Replacing residues in a nanobody against a Halobacillus HPr domain-containing protein

The starting design was a 119-residue nanobody with no reliably predicted position on its target, an HPr domain-containing protein from Halobacillus. All structures and binding effects described here came from computation, not experiment.

Target sequence: MNQLSSYQITLNRPLKTNQIMKVYKTISKNGCDLYLHQNQLIADAGHLPKLLSFFLFMNKEESFVMIIDGECVDDVYDEIKGEWQDHIAESTCRRKYNEDMVENETSILV

Starting nanobody: QVQLVESGGGLVQAGGSLRLSCAASGSLSNILALGWYRQAPGKQRELVAAIITGLPPGYADSVKGRFTISRDNAKNTVYLQMNSLKPGDTAVYYCNLLRYDGDESYEYWGQGTQVTVSS

Computed backbone of the complex, before any changes:
């Protein structure tokens, strides 16, 4: 069952390299797509250099958006959140769509 | 299996410049990132600048416009050009190399080189 979920995340301190790498490893293992977005910064987490660059260049005083798309959304989110632990100041689900909800829309908010 | 050797540290007056070098040797396949960290007495180690494979260099806000990271692939050496130095830049500077083999990431550190900026 495909889902598309969007999470708004604020960090209280920068992620370590291994915490950033967890994103890449987790989606590689589970086969979901994951995208990161902050203002003009956009990263497909399937591209390791872009993933690393996102976290190096992001504005740490602002939230960013994490979008997970596939059949494994909750598992991917839980693994990432578990790895990031106390580096997360706040994490909230913004949107959650399943396949039926997307098919009835001309556009969706993420 | 990766060795990093820093050089170029020293004592310099405020407003001065230094150029740090980090020569890498050993098993240098699959380098994901190269960077410089620093640690001042009583403070945590912090990333100053990094080169991530396939991406432009990034800098900490505290050094933007003053420091420049660069790499010479032929020599397997990364540099940190440090201009307009301030007493707050006083720290031990460490070279860092990150490899990723598709499964594991590996971090390597140099021994550090002292930079002291007098007022």
């Amino acid at each position: 069952m495909n889902q598309l979920s969007s999470y708004q995340i604020t960090l209280n301190r920068p992620l370590k390299t291994n915490q950033i790498m967890k994103v890449y490893k987790t989606i590689s293992k589970n086969g979901c797509d994951l995208y990161l977005h902050q203002n003009q910064l956009i990263a497909d987490a399937g591209h390791l250099p872009k993933l690393l660059s996102f976290f190096l260049f992001m504005n740490k005083e602002e939230s960013f958006v994490m979008i997970i798309d596939g059949e494994c959304v909750d598992d991917v989110y839980d693994e990432i959140k578990g790895e990031w632990q106390d580096h997360i100041a706040e994490s909230t689900c913004r949107r959650k769509y399943n396949e039926d909800m997307v098919e009835n829309e001309t556009s969706i908010l993420v | 299996q990766v060795q990093l050797v820093e050089s170029g540290g020293g004592l310099v007056q405020a407003g001065g410049s230094l150029r740090l070098s980090c020569a890498a040797s050993g098993s240098l396949s699959n380098i994901l990132a190269l960077g410089w960290y620093r640690q001042a007495p009583g403070k945590q180690r912090e990333l100053v600048a990094a080169i991530i494979t396939g991406l432009p260099p990034g800098y900490a806000d505290s050094v933007k416009g003053r420091f420049t990271i660069s790499r010479d692939n032929a020599k397997n050496t990364v540099y940190l050009q440090m201009n307009s130095l301030k007493p707050g830049d006083t720290a031990v500077y460490y070279c860092n190399l990150l490899r990723y083999d598709g499964d594991e990431s590996y971090e390597y550190w140099g021994q550090g080189t002292q930079v002291t900026v007098s007022s």

Residues are numbered sequentially along each chain, not by an antibody scheme. Each trial was compared with its parent, the best design up to that point.

Trial 1 changed Pro57 to Ser in CDR2, the second binding loop, and was predicted to be tolerated. Serine allows more backbone freedom than proline, but neither version settled on the target. The parent was retained.

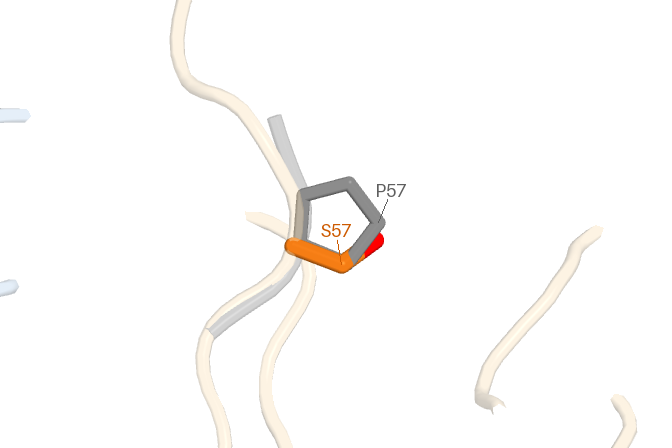
Pro57 to Ser, with the old binder overlaid on the new pose, the old side chain gray and the new orange; target residues, blue elsewhere, are too distant to appear. Here and below, any dashes link polar atoms that lie close in one sampled model; the text follows the consensus of the predictions, so the two can differ.

In trial 2, replacing Gly58 with Tyr in CDR2 was computed to be unfavorable, and glycine stayed. A large ring took the place of the smallest residue, but with neither design reliably placed, contacts could not explain the result.

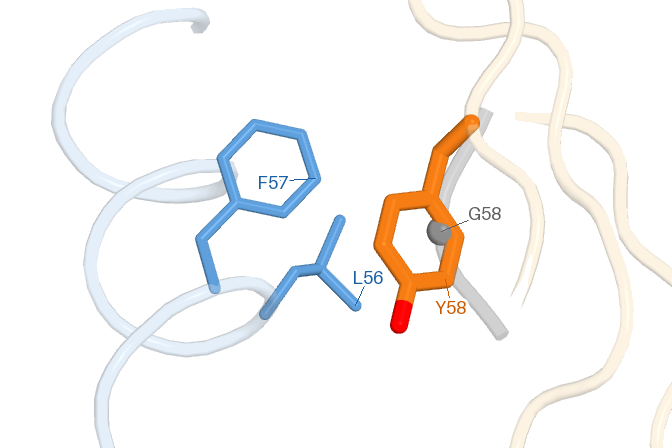
Gly58 to Tyr, with target Leu56 and Phe57.

Trial 3 combined Tyr100 to Glu and Ser105 to Val in CDR3, and was predicted to strengthen binding greatly. The nanobody now took a defined position, with Val105 against the nonpolar side chain of Met21 on a target helix. Glu100 made no consistent contact. Either replacement could have driven the gain, and both were carried forward.

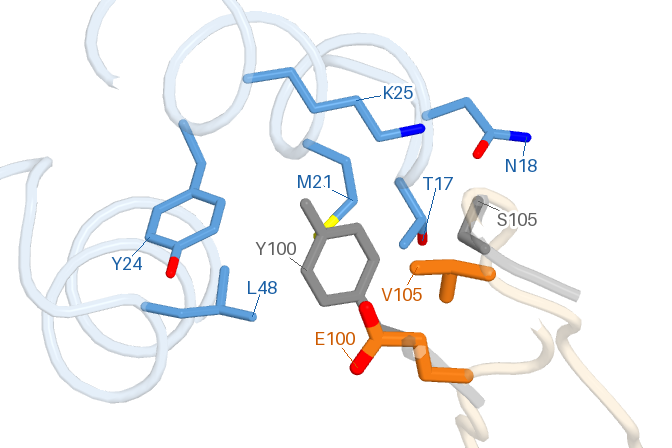
Tyr100 to Glu and Ser105 to Val, with target Met21, Tyr24, Lys25 and Leu48.

Trial 4 took Val105 to Asp, giving a design that was predicted to bind better and became the parent. Valine's packing against target Met21 disappeared and the aspartate found no steady partner, so the contacts left this gain unexplained.

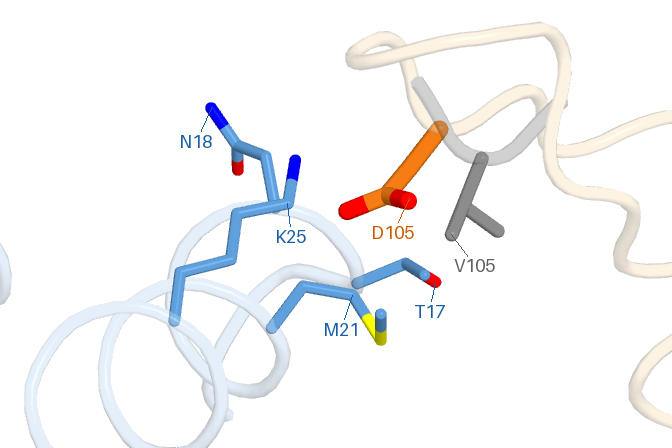
Val105 to Asp, with target Thr17, Asn18, Met21 and Lys25.

Ala33 to Leu in CDR1, trial 5, was predicted to be advantageous and was kept. Alanine had made no lasting contact, and leucine only grazed target Leu56. Elsewhere, however, binder Leu32 gained packing against target Leu48, binder Leu98 met target Leu52, and binder Asp105 formed a salt bridge with target Lys25, while binder Ile52 lost target Leu56. The larger side chain probably acted indirectly, by adjusting how the loops sat.

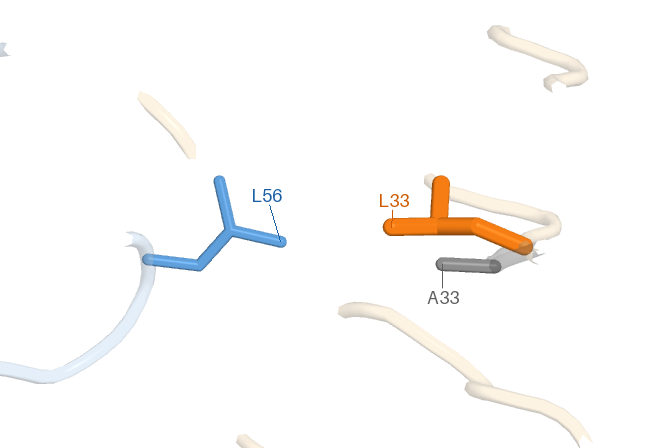
Ala33 to Leu, with target Leu56.

Trial 6 changed Leu32 to Ile in CDR1 and was computed to be neutral. Leucine had rested against target Met21 and Leu48, whereas isoleucine kept only Leu48. A nonpolar side chain of the same size apparently sufficed, though the parent kept leucine.

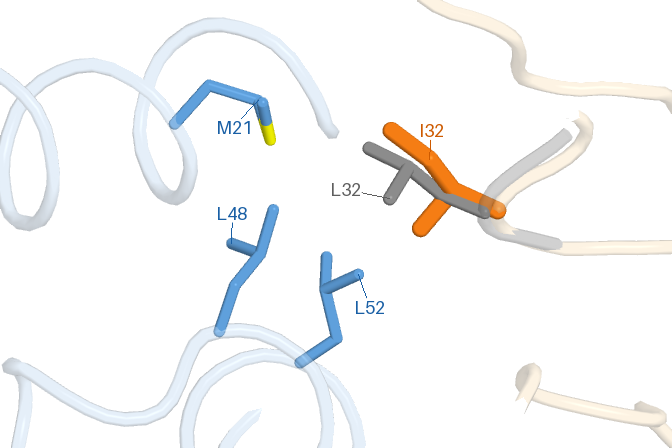
Leu32 to Ile, with target Met21, Leu48 and Leu52.

In trial 7, Ile52 to Tyr in CDR2 was predicted to be severely damaging and was discarded. Isoleucine had fitted against Pro49, Leu52 and Ser53 on a target helix, and with tyrosine the nanobody lost its defined position. The long, rigid ring may have been too large for that space.

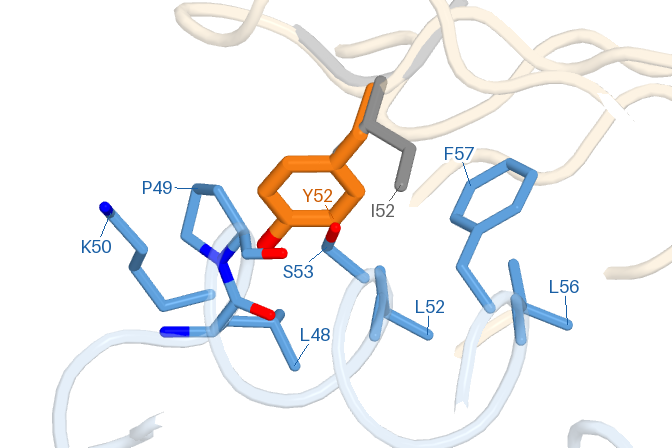
Ile52 to Tyr, overlaid on the parent's pose, with target Pro49, Leu52, Ser53 and their neighbors.

Trial 8 paired Leu98 to Thr with Asp103 to Thr in CDR3, and was predicted to weaken binding sharply. Leu98 had packed against target Thr17 and Leu52, and Asp103 had made a backbone hydrogen bond to target Lys25. The variant could not be placed reliably. Since backbone bonds depend less on the side chain, losing leucine was a plausible cause, but the two effects were not separated. Neither replacement was kept.

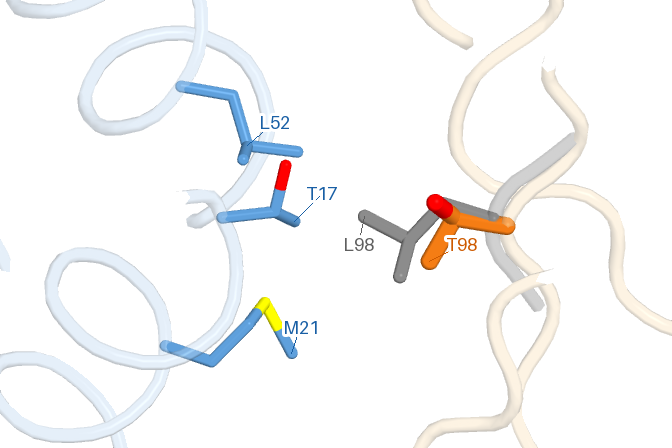
Leu98 to Thr, overlaid on the parent's pose, with target Thr17, Met21 and Leu52.

With Leu32 to Asp, trial 9, the design was predicted to bind far worse, so leucine remained. Packing against target Met21 and Leu48 gave way to an uncertain placement. Given that isoleucine had been tolerated, the likely problem was putting a charge, which prefers water, against a nonpolar patch.

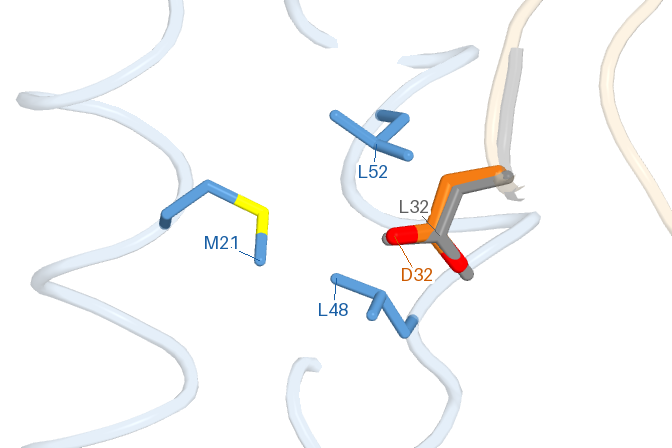
Leu32 to Asp, overlaid on the parent's pose, with target Met21, Leu48 and Leu52.

Trial 10 made Glu100 to Tyr and Asp105 to Glu together, a pair computed to be highly unfavorable. Glu100 had only brushed target Met21 and Leu48, while Asp105 had lain against that methionine and paired with target Lys25. No dependable arrangement remained. Glutamate preserves aspartate's charge, so its extra length, the tyrosine, or both could have been responsible. The parent stood.

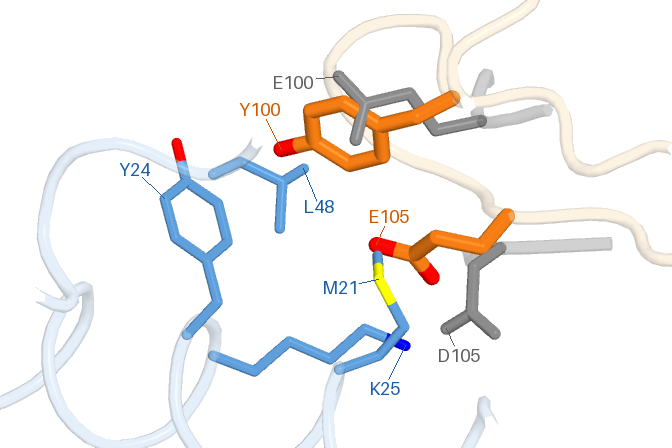
Glu100 to Tyr and Asp105 to Glu, overlaid on the parent's pose, with target Met21, Tyr24, Lys25 and Leu48.

Leu98 to Gly, in trial 11, was predicted to weaken binding greatly and was dropped. It removed the side chain that had met target Thr17 and Leu52, and the complex became ill defined. This suggested that leucine's bulk mattered, although glycine may also have loosened the backbone.

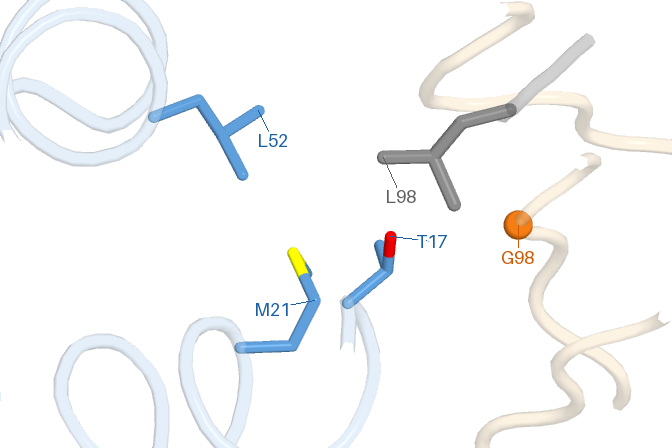
Leu98 to Gly, with target Thr17, Met21 and Leu52.

Trial 12, Tyr59 to Phe in CDR2, was predicted to be tolerated. Both rings made only glancing contact with target Phe57, so the hydroxyl seemed to contribute little. The parent was unchanged.

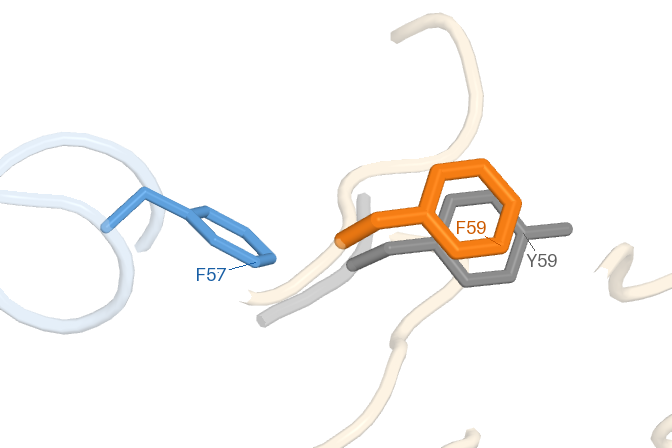
Tyr59 to Phe, with target Phe57.

In trial 13, Glu100 to Phe was computed to be favorable. Where glutamate had skimmed target Met21 and Leu48, phenylalanine packed against both and against target Tyr24. Binder Leu32 also gained contact with target Leu52. The ring probably covered this nonpolar surface better than a carboxylate could, and the design became the parent.

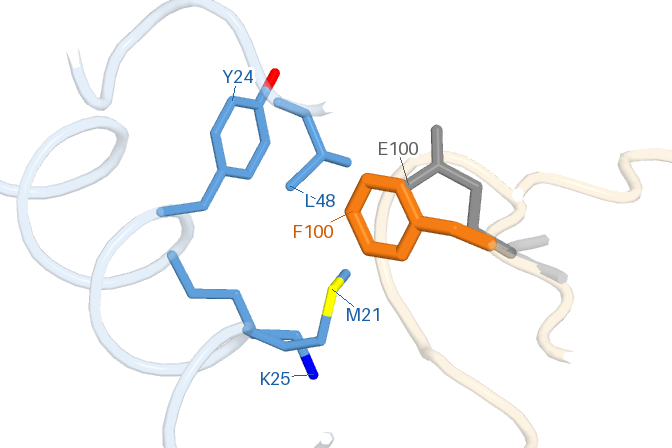
Glu100 to Phe, with target Met21, Tyr24, Lys25 and Leu48.

Trial 14 changed Asp105 to Leu and was predicted to be very damaging. Aspartate had combined packing against target Met21 with a salt bridge to target Lys25, and the leucine variant had no clear position. Lost charge was probably only part of the reason, since the smaller, uncharged valine had supported a defined complex in an earlier parent. Aspartate stayed.

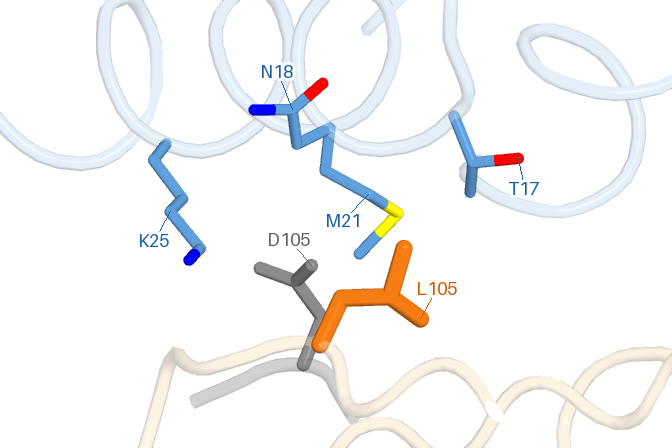
Asp105 to Leu, overlaid on the parent's pose, with target Thr17, Asn18, Met21 and Lys25.

After Phe100 to Tyr in trial 15, the nanobody was predicted to bind much worse, and phenylalanine was retained. One added hydroxyl turned packing against target Met21, Tyr24 and Leu48 into an unreliable placement. Polarity alone seemed an insufficient reason, because flexible glutamate had been accommodated here. A rigid ring may instead have held the hydroxyl where it fitted poorly.

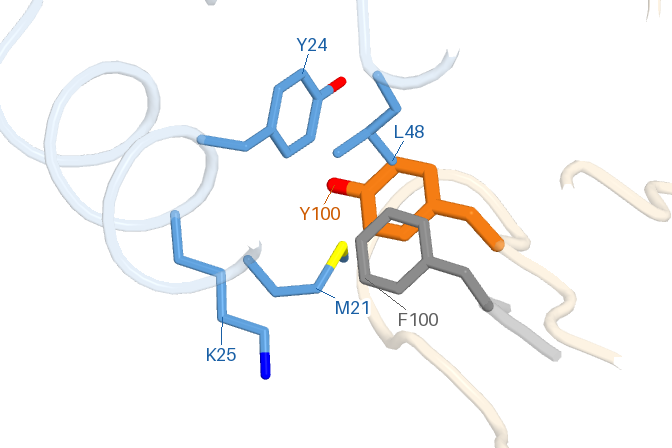
Phe100 to Tyr, with target Met21, Tyr24, Lys25 and Leu48.

Trial 16, Asp105 to Ser, was computed to be strongly unfavorable and was not adopted. The arrangement in which aspartate met target Met21 and Lys25 was no longer predicted with confidence. Serine is small and polar but cannot form a salt bridge, which suggested that the charge mattered in this parent.

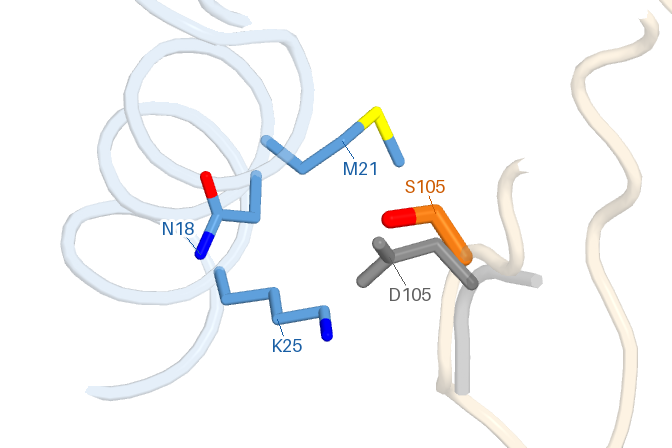
Asp105 to Ser, overlaid on the parent's pose, with target Asn18, Met21 and Lys25.

Leu55 to Ile in CDR2, trial 17, was predicted to leave binding about the same. Leucine had lain against target Pro49 and Lys50, and isoleucine kept only the proline. New packing between binder Ala50 and target Phe57 may have offset that loss. The parent kept leucine.

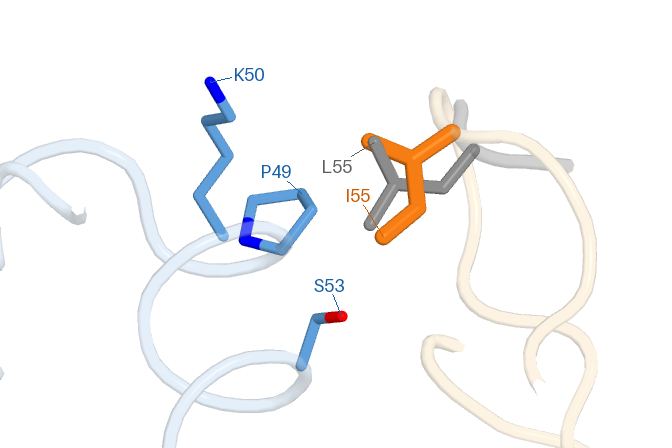
Leu55 to Ile, with target Pro49, Lys50 and Ser53.

Trial 18 joined Leu98 to Gln with Phe100 to Tyr, and was predicted to weaken binding severely. Gln98 touched and hydrogen bonded to target Thr17 but lacked leucine's contact with target Leu52. Tyr100 kept phenylalanine's partners and added target Lys25, while binder Glu107 lost its packing against target Thr17. The new contacts evidently did not compensate. Tyrosine alone had already been computed to be very damaging, so glutamine's share was unknown, and neither was kept.

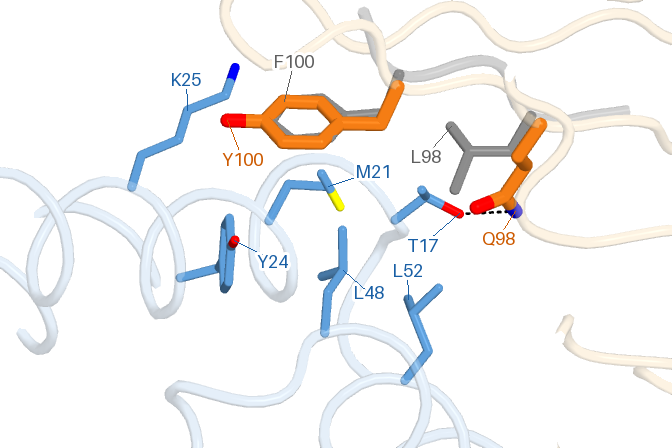
Leu98 to Gln and Phe100 to Tyr, with target Thr17, Met21, Tyr24, Lys25, Leu48 and Leu52.

The best design overall came from trial 13. It differed from the start by Ala33 to Leu, Tyr100 to Phe and Ser105 to Asp, had a confidently modelled interface, and was predicted to bind far better.

Final nanobody: QVQLVESGGGLVQAGGSLRLSCAASGSLSNILLLGWYRQAPGKQRELVAAIITGLPPGYADSVKGRFTISRDNAKNTVYLQMNSLKPGDTAVYYCNLLRFDGDEDYEYWGQGTQVTVSS

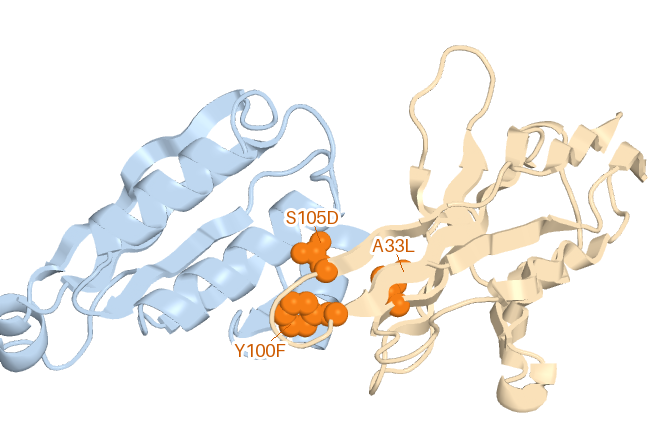
The final complex, with the target pale blue, the binder pale orange and the side chains that differ from the start as orange spheres.

The predictions favored a binder that covered the target's helical, largely nonpolar face with closely fitting nonpolar side chains. Binder Phe100 and Leu32 covered the patch around target Met21 and Leu48, binder Leu98 spanned target Thr17 and Leu52, and binder Ile52 and Leu55 sat around target Pro49. Leu33 seemed to help indirectly. The preferred charged residue at binder position 105 was aspartate, paired with target Lys25. Binder Glu107 hydrogen bonded to target Thr17, and the binder's framework Leu47 lay against target Leu56 and Phe57, though neither was varied.

Within the binder, the predictions allowed isoleucine at 32 or 55 and phenylalanine at 59. They argued against aspartate at 32, tyrosine at 52 or 100, removing the side chain at 98, and giving up Asp105 for leucine or serine.